# Fitting a minibinder to a helix of restriction endonuclease subunit S

A long helix offers a binder no deep pocket. At this site on restriction endonuclease subunit S from Methanobrevibacter, a stripe of leucines runs between charged and amide side chains. The problem is to cover that greasy stripe while leaving its polar neighbours with partners or access to water.

Target sequence: MIKNYKFDEIADIFTGIRVKRYQKGITVEKKILKKTYEDSSNIDTDDVKVSEDINSKFYSRKDDIVILLAGSTVSKLEKEGIIIPMYYAVVRVKEGFDVDFIYHLLKSDIFPRELHKIVEGTTLKIIKTTHLKQINLPIPDYETQVKYGRLFKLMDKRINLNQELIELERQNEKLIMKNLLERLEEN

Starting minibinder, 66 residues: MSDDDRDFRGIVNGQIKEVKENKAGHRRMKAKFSKEDKDDKKLRKNLSKMMAIDDEEIRELKAILQ

The two are predicted to dock like this:
Amino acid sequence: MIKNYKFDEIADIFTGIRVKRYQKGITVEKKILKKTYEDSSNIDTDDVKVSEDINSKFYSRKDDIVILLAGSTVSKLEKEGIIIPMYYAVVRVKEGFDVDFIYHLLKSDIFPRELHKIVEGTTLKIIKTTHLKQINLPIPDYETQVKYGRLFKLMDKRINLNQELIELERQNEKLIMKNLLERLEEN
Amino acid sequence: MSDDDRDFRGIVNGQIKEVKENKAGHRRMKAKFSKEDKDDKKLRKNLSKMMAIDDEEIRELKAILQ
């Protein structure tokens, strides 16, 4: 059975911090999120010096979802303790919802479609968390979320493994040509 | 078992079948290369790596069904 939920019923949603507000006084070196990539848990980070008074909620936790506000990139983080900057929204999935299912729902075509309903079809270059909180998402029961969440997570892993297969096929193609040319030159 | 569970298991079993067919293809291709030739040895090694990837996919897919 599918029910519609408001996004803020599914997750705690908030914008990252403006780093410059935390660079006065005594500072320590920390990692900050620089860039996320589509279809990957890989991230780029920078080193920054910041005060220790940043609220702990603005440091990444395992399975946080981040959305690039000036675009459409949706990523699920595996690394903890990374500062989230203001150009990302954090989507921290609540108990009762499966993070892998929610992540893949947000990557699907339904997410931009439901967002456009809130902004009345106007293309905004910058997504606002107030708009995110208002979207309605169709969610199945938790058991179904867990089952398909595991499948989708595995399909992402299989995609990465199949990229390795493609690279090995490219190597084999080059080796077969090299072998042919060496055999013909020996004659 | 429910219709939903049958559909889910059908998807996963379909993927297992596809990966097993891919592995069989890699095995047949590996058999065409000589163990004695330097470049054929590298091809055989790459195909063994490809079969190991196929095995990892099969293992992971089977784990979801348990």
């Amino acid at each position: 059975m599918i029910k519609n939920y408001k996004f803020d019923e599914i997750a705690d949603i908030f914008t990252g911090i403006r780093v410059k507000r935390y660079q006065k006084g005594i500072t320590v070196e920390k990692k900050i999120l620089k860039k996320t990539y589509e279809d990957s848990s890989n991230i780029d980070t920078d080193d920054v010096k910041v005060s220790e008074d940043i609220n702990s909620k603005f440091y990444s936790r395992k399975d946080d979802i981040v959305i690039l506000l000036a675009g459409s990139t949706v990523s699920k983080l595996e690394k903890e303790g990374i500062i989230i900057p203001m150009y990302y929204a954090v989507v921290r999935v609540k108990e009762g919802f499966d993070v892998d299912f929610i992540y893949h729902l947000l990557k699907s075509d339904i997410f931009p479609r439901e967002l456009h309903k809130i902004v009345e079809g106007t293309t905004l270059k910058i997504i606002k968390t107030t708009h995110l909180k208002q979207i309605n998402l169709p969610i199945p029961d938790y058991e179904t979320q867990v089952k398909y969440g595991r499948l989708f997570k595995l399909m992402d892993k299989r995609i990465n493994l199949n990229q390795e297969l493609i690279e090995l096929e490219r190597q084999n193609e080059k080796l077969i040509m090299k072998n042919l040319l060496e055999r013909l030159e020996e004659n | 078992m429910s219709d939903d569970d049958r559909d889910f298991r059908g998807i996963v079993n379909g993927q297992i079948k596809e990966v097993k067919e891919n592995k069989a293809g890699h095995r047949r291709m590996k058999a065409k290369f000589s163990k004695e030739d330097k470049d054929d040895k590298k091809l055989r090694k790459n195909l063994s790596k490809m079969m190991a990837i196929d095995d990892e996919e099969i293992r992971e897919l089977k784990a979801i069904l348990q």

All structures and outcomes here are computed, so each verdict comes from a prediction and not an assay. Each round alters the template, meaning the best design so far, and is judged against it. Residues numbered up to 66 are the binder's, and those with three-digit numbers are the target's.

## The two ends of binder helix 2

Round 1. True or false: L61I strengthens predicted binding?

Result: False; predicted binding gets weaker. In the template, L61 rests against the target's L154 and R158. Isoleucine branches closer to the backbone and may fit less well, but the variant has no reliable pose to confirm this. L61 stays.

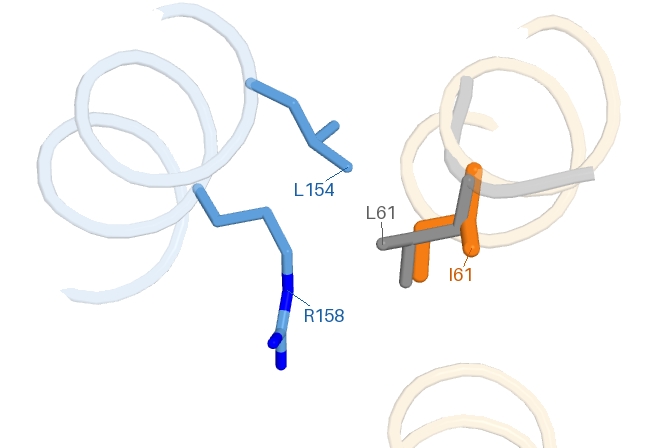
L61I beside target L154 and R158, with the old side chain gray, the new one orange and target residues blue. Each close-up shows one of several predicted models, with close polar atoms joined by dashes; only those that persist from model to model count as bonds in the text.

Round 2. How would binding shift if the binder took on L61W?

Result: It is predicted to weaken. The complex is again too uncertain to show new contacts. Since both an isomer and a large ring fall short, the space by L154 and R158 seems to suit leucine's shape.

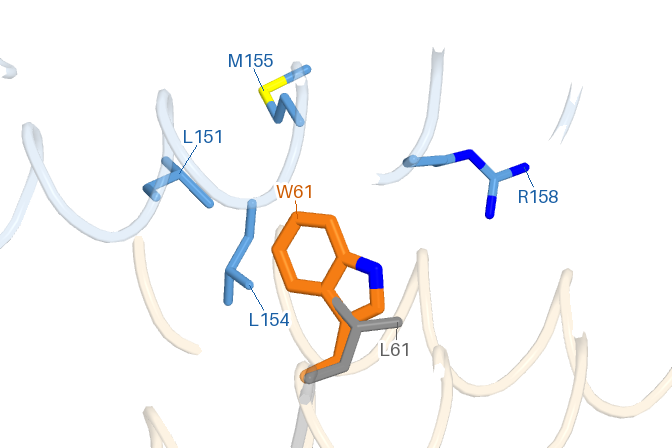
L61W with target L151, L154, M155 and R158.

Round 3. Does D39Y strengthen the binder's modelled hold on the target?

Result: Yes, it strengthens predicted binding. D39, near the start of helix 2, touches N179 but puts a negative charge close to E182. Tyrosine lies against K178, N179 and E182 and hydrogen-bonds to E182, probably trading repulsion for useful contact. Elsewhere, binder D37 gains a hydrogen bond to N179, while Q15 stops packing against R158. D39Y enters the template.

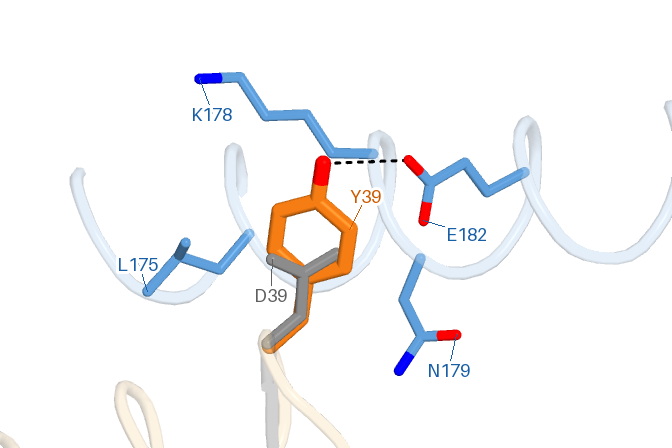
D39Y with target L175, K178, N179 and E182.

## The leucine stripe

Round 4. Plainly put, does F8I/M50H help or harm binding?

Result: It harms predicted binding greatly. F8, in helix 1, covers K147, Y148 and L151, while M50, midway along helix 2, meets L165, L168 and E169. The variant cannot be placed reliably, and either substitution could be responsible. Neither is kept.

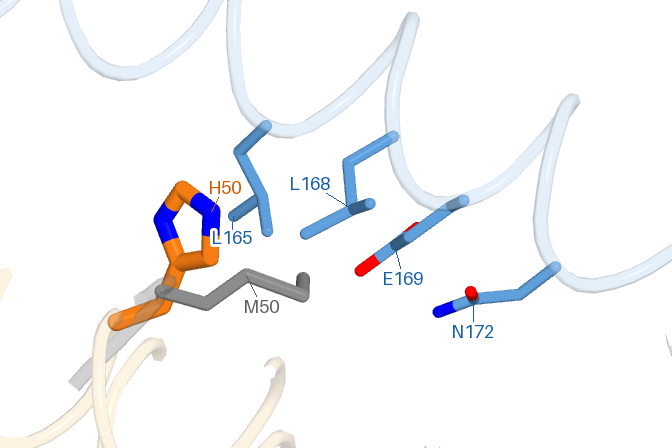
M50H with target L165, L168, E169 and N172.

Round 5. If the binder carried M50F/L61W, would binding get stronger?

Result: No, it is expected to weaken instead. Rings replace two aliphatic side chains on the stripe, and no dependable pose emerges. L61W is already unfavorable alone, so this says little about F50. The template stands.

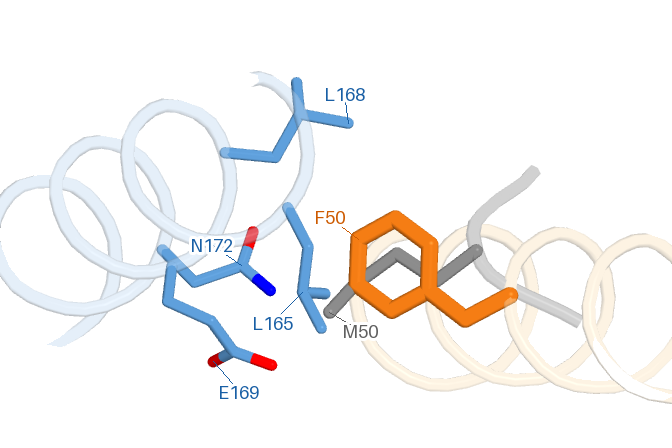
M50F with target L165, L168, E169 and N172.

Round 6. Is the I64M variant an upgrade or a downgrade?

Result: Neither; a sideways move in predicted binding. At the end of helix 2, methionine touches R150, L151 and L154 just as isoleucine does, which suggests some tolerance for shape. I64 remains.

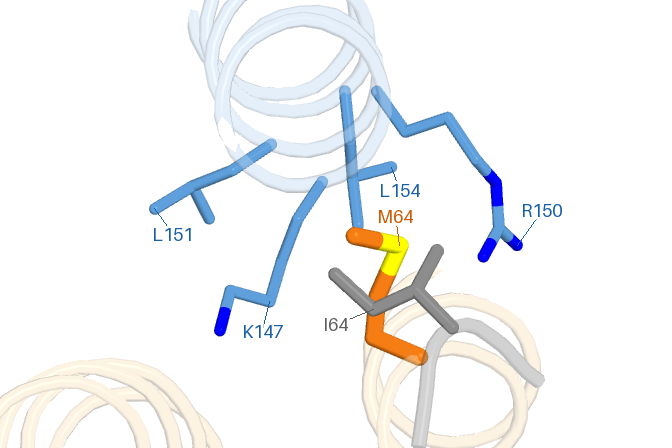
I64M with target K147, R150, L151 and L154.

## The polar flanks

Round 7. True or false: D5Y/D40N strengthens predicted binding?

Result: False; the prediction is essentially unchanged. In helix 1, position 5 exchanges its salt bridge with K147 for packing. In helix 2, position 40 gives up a hydrogen bond to N179 and only grazes R183.

Nearby, binder D37 leaves N179 for a salt bridge with R183, and K38 pairs with E186. Y39 gains a backbone hydrogen bond to N179 but loses its K178 contact and its hydrogen bond to E182. Gains and losses may cancel, and the pair is not adopted.

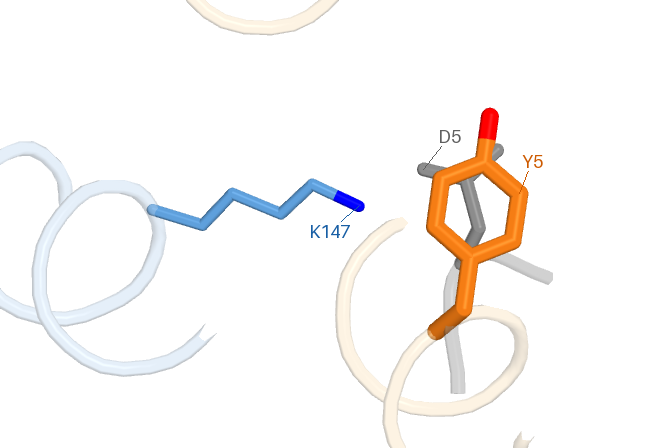
D5Y with target K147.

Round 8. How would binding shift with K49V/E60W?

Result: The prediction is that it weakens. Along helix 2, K49 leans on L168, while E60 touches L154 and forms a salt bridge with K157. Tryptophan cannot keep that charge pair, and valine is short and less suited to helices. Either could matter, but there is no trustworthy pose to inspect. Both are dropped.

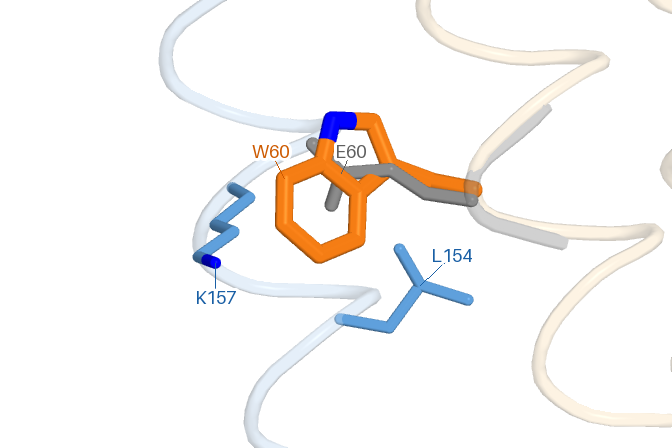
E60W with target L154 and K157.

Round 9. Does N46W/D54V strengthen how the binder holds on?

Result: No, predicted binding gets much weaker. In helix 2, N46 touches L168 and hydrogen-bonds to Q171 and N172, whereas D54 scarcely reaches L165. Replacing a well-paired amide with a bulky ring is a plausible cost, though the new contacts are unknown and the two effects cannot be separated. The template is unchanged.

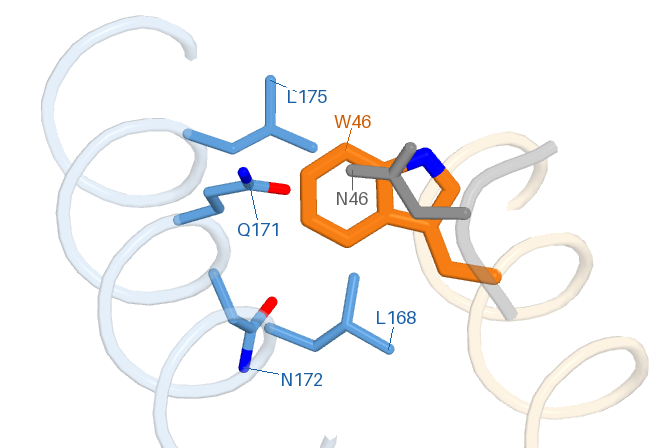
N46W with target L168, Q171, N172 and L175.

Round 10. Does Q15Y/D37F help or harm binding?

Result: Neither, really, in the prediction. In helix 1, Q15's hydrogen bond to R158 gives way to tyrosine packing against M155 and R158. In the loop, F37 loses aspartate's bond to N179 and finds no lasting partner. Y39's hydrogen bond to E182 and L61's contact with R158 also go, perhaps offsetting the new packing. Neither substitution is retained.

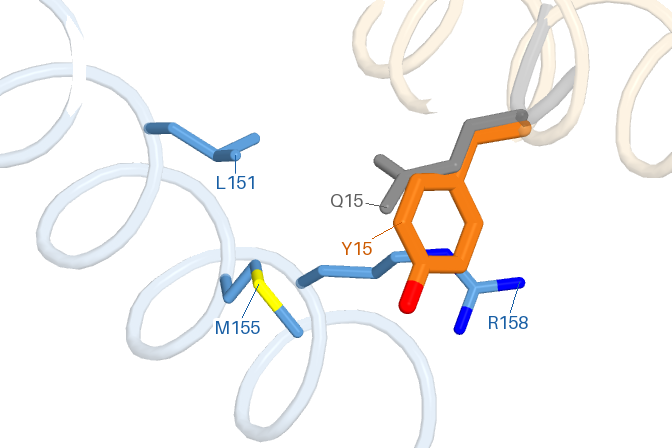
Q15Y with target L151, M155 and R158.

## The middle of the target helix

Round 11. If the binder carried M50R, would it bind more strongly?

Result: No, predicted binding weakens sharply. Methionine lies across L165, L168 and E169, and the arginine variant has no credible pose. Arginine might in principle pair with E169, but burying a charge against the leucines probably costs more. M50 stays.

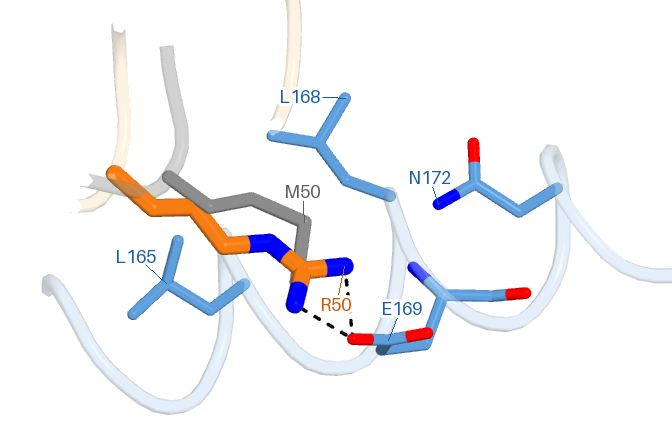
M50R with target L165, L168, E169 and N172.

Round 12. For binding, is L47Y/E57Q an upgrade or a downgrade?

Result: A large predicted upgrade. Both positions lie in helix 2. L47 only brushes N172, whereas tyrosine settles against it. Q57 loses glutamate's salt bridge with R158 but hydrogen-bonds to R158 and N162, still lying against R158 and L161. An amide can both donate and accept hydrogen bonds, which may suit these partners. The credit belongs to the pair, and both join the template.

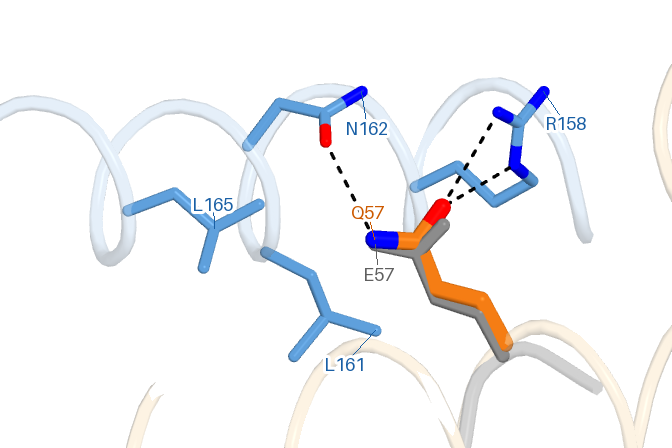
E57Q with target R158, L161, N162 and L165.

## The patch around target L151

Round 13. True or false: D7Y/I64L strengthens predicted binding?

Result: True, predicted binding improves. In the current template I64 touches L151 and L154, and leucine reaches R150 as well. Position 7, in helix 1, hardly meets Y148 before or after, but binder D4 now lies against Y148 and hydrogen-bonds to it. Either gain could explain the result. Both substitutions are carried forward.

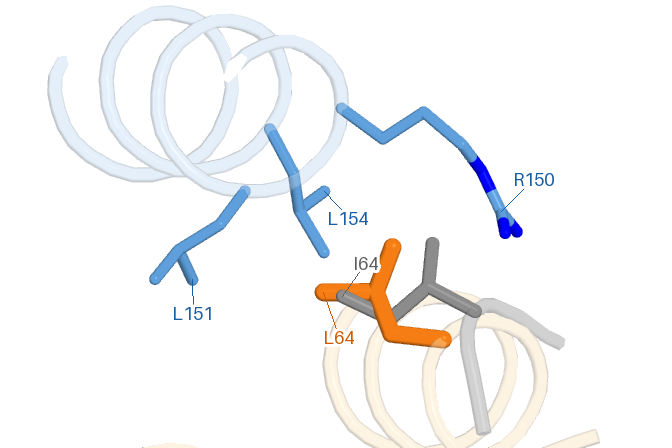
I64L with target R150, L151 and L154.

## Along the face of binder helix 2

Round 14. How would binding shift if the binder took on M50L/E60P?

Result: It is expected to weaken greatly. L50 keeps L165 and L168 but no longer reaches E169, and P60 keeps L154 but loses K157. The salt bridge from binder E56 to K157 and the backbone hydrogen bond from A63 to R150 also disappear. Proline may distort the helix, although its share of the loss is not isolated. The template stands.

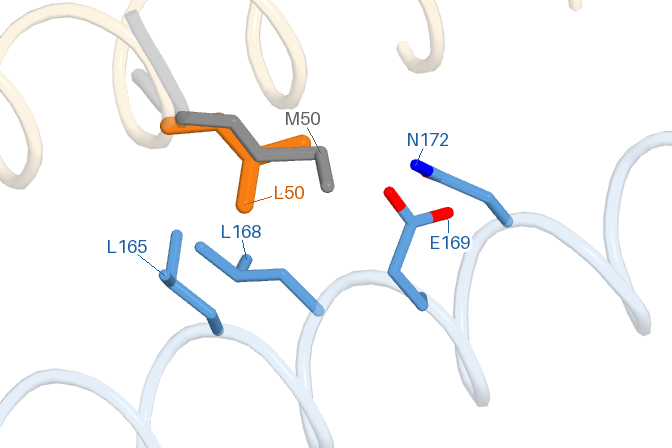
M50L with target L165, L168, E169 and N172.

Round 15. Does Y47Q/A63L strengthen the binder's hold?

Result: No, modelled binding gets weaker. Q47 hydrogen-bonds to N172 where the ring had rested against it, and L63 preserves the backbone bond to R150. Ring packing may be worth more than the new bond, but a cost from L63 cannot be excluded. Y47 and A63 remain.

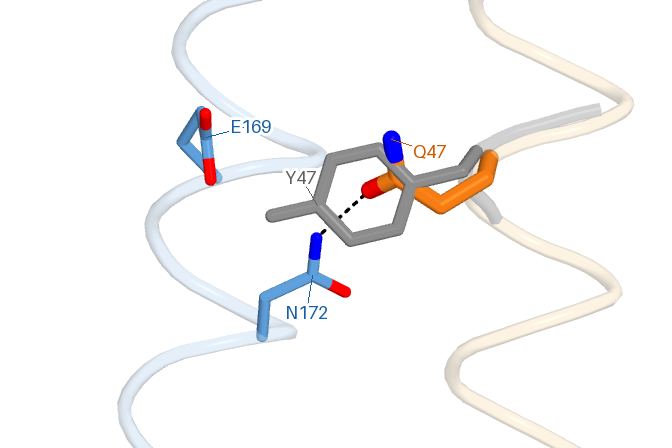
Y47Q with target E169 and N172.

Round 16. In plain terms, does K38H/M50Y help or harm?

Result: It harms predicted binding severely. K38, early in helix 2, has only a glancing contact with E182, whereas M50 sits on the stripe. A rigid, polar-tipped ring may fit poorly there, though paired substitutions and an uncertain pose leave the cause open. Neither is kept.

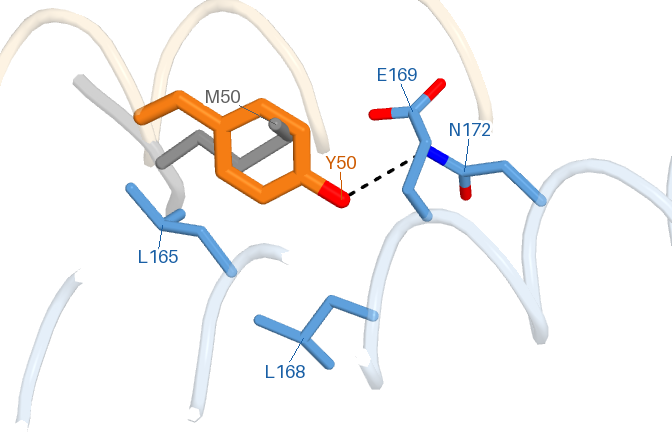
M50Y with target L165, L168, E169 and N172.

## The whole interface

The best design is the template from round 13, which carries D7Y/D39Y/L47Y/E57Q/I64L. It is predicted to bind far better than the start, and its interface is modelled with confidence.

Final sequence: MSDDDRYFRGIVNGQIKEVKENKAGHRRMKAKFSKEDKYDKKLRKNYSKMMAIDDEQIRELKALLQ

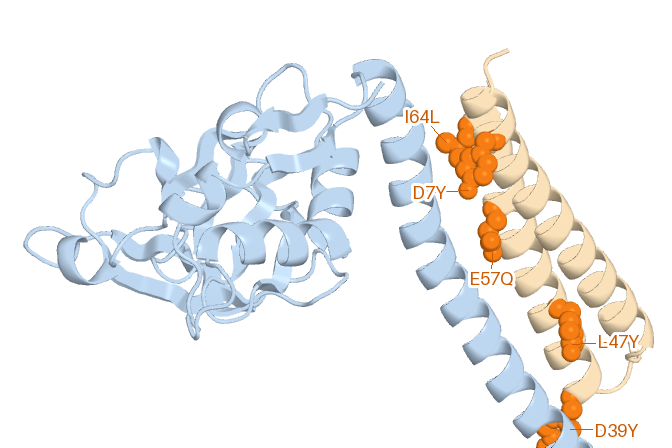
The final complex, with the target pale blue, the binder pale orange and side chains that differ from the start as orange spheres.

## What this target wants from a binder

The predictions favor nonpolar side chains along the leucine stripe, supplied by binder F8, L43, M50, I53, L61 and L64. Leucine outperforms isoleucine and tryptophan at 61, while 64 appears to accept several aliphatic shapes. Every variant that replaces M50 fares worse, though only arginine is tested alone.

Along the flanks, the favored design matches the local chemistry. Acidic D4 and D5 face target K147, and E56 and E60 face K157. The amide of N46 bonds to Q171 and N172, and that of Q57 to R158 and N162. Tyrosines at 39 and 47 cover polar surface around N179 and N172, respectively.

The predictions argue against an acid at 39, next to target E182, and against arginine at 50. With less certainty, because the evidence comes from paired substitutions, they also disfavor rings at 50, shrinking F8, tryptophan at 46 or 60, and proline at 60 within the binding helix.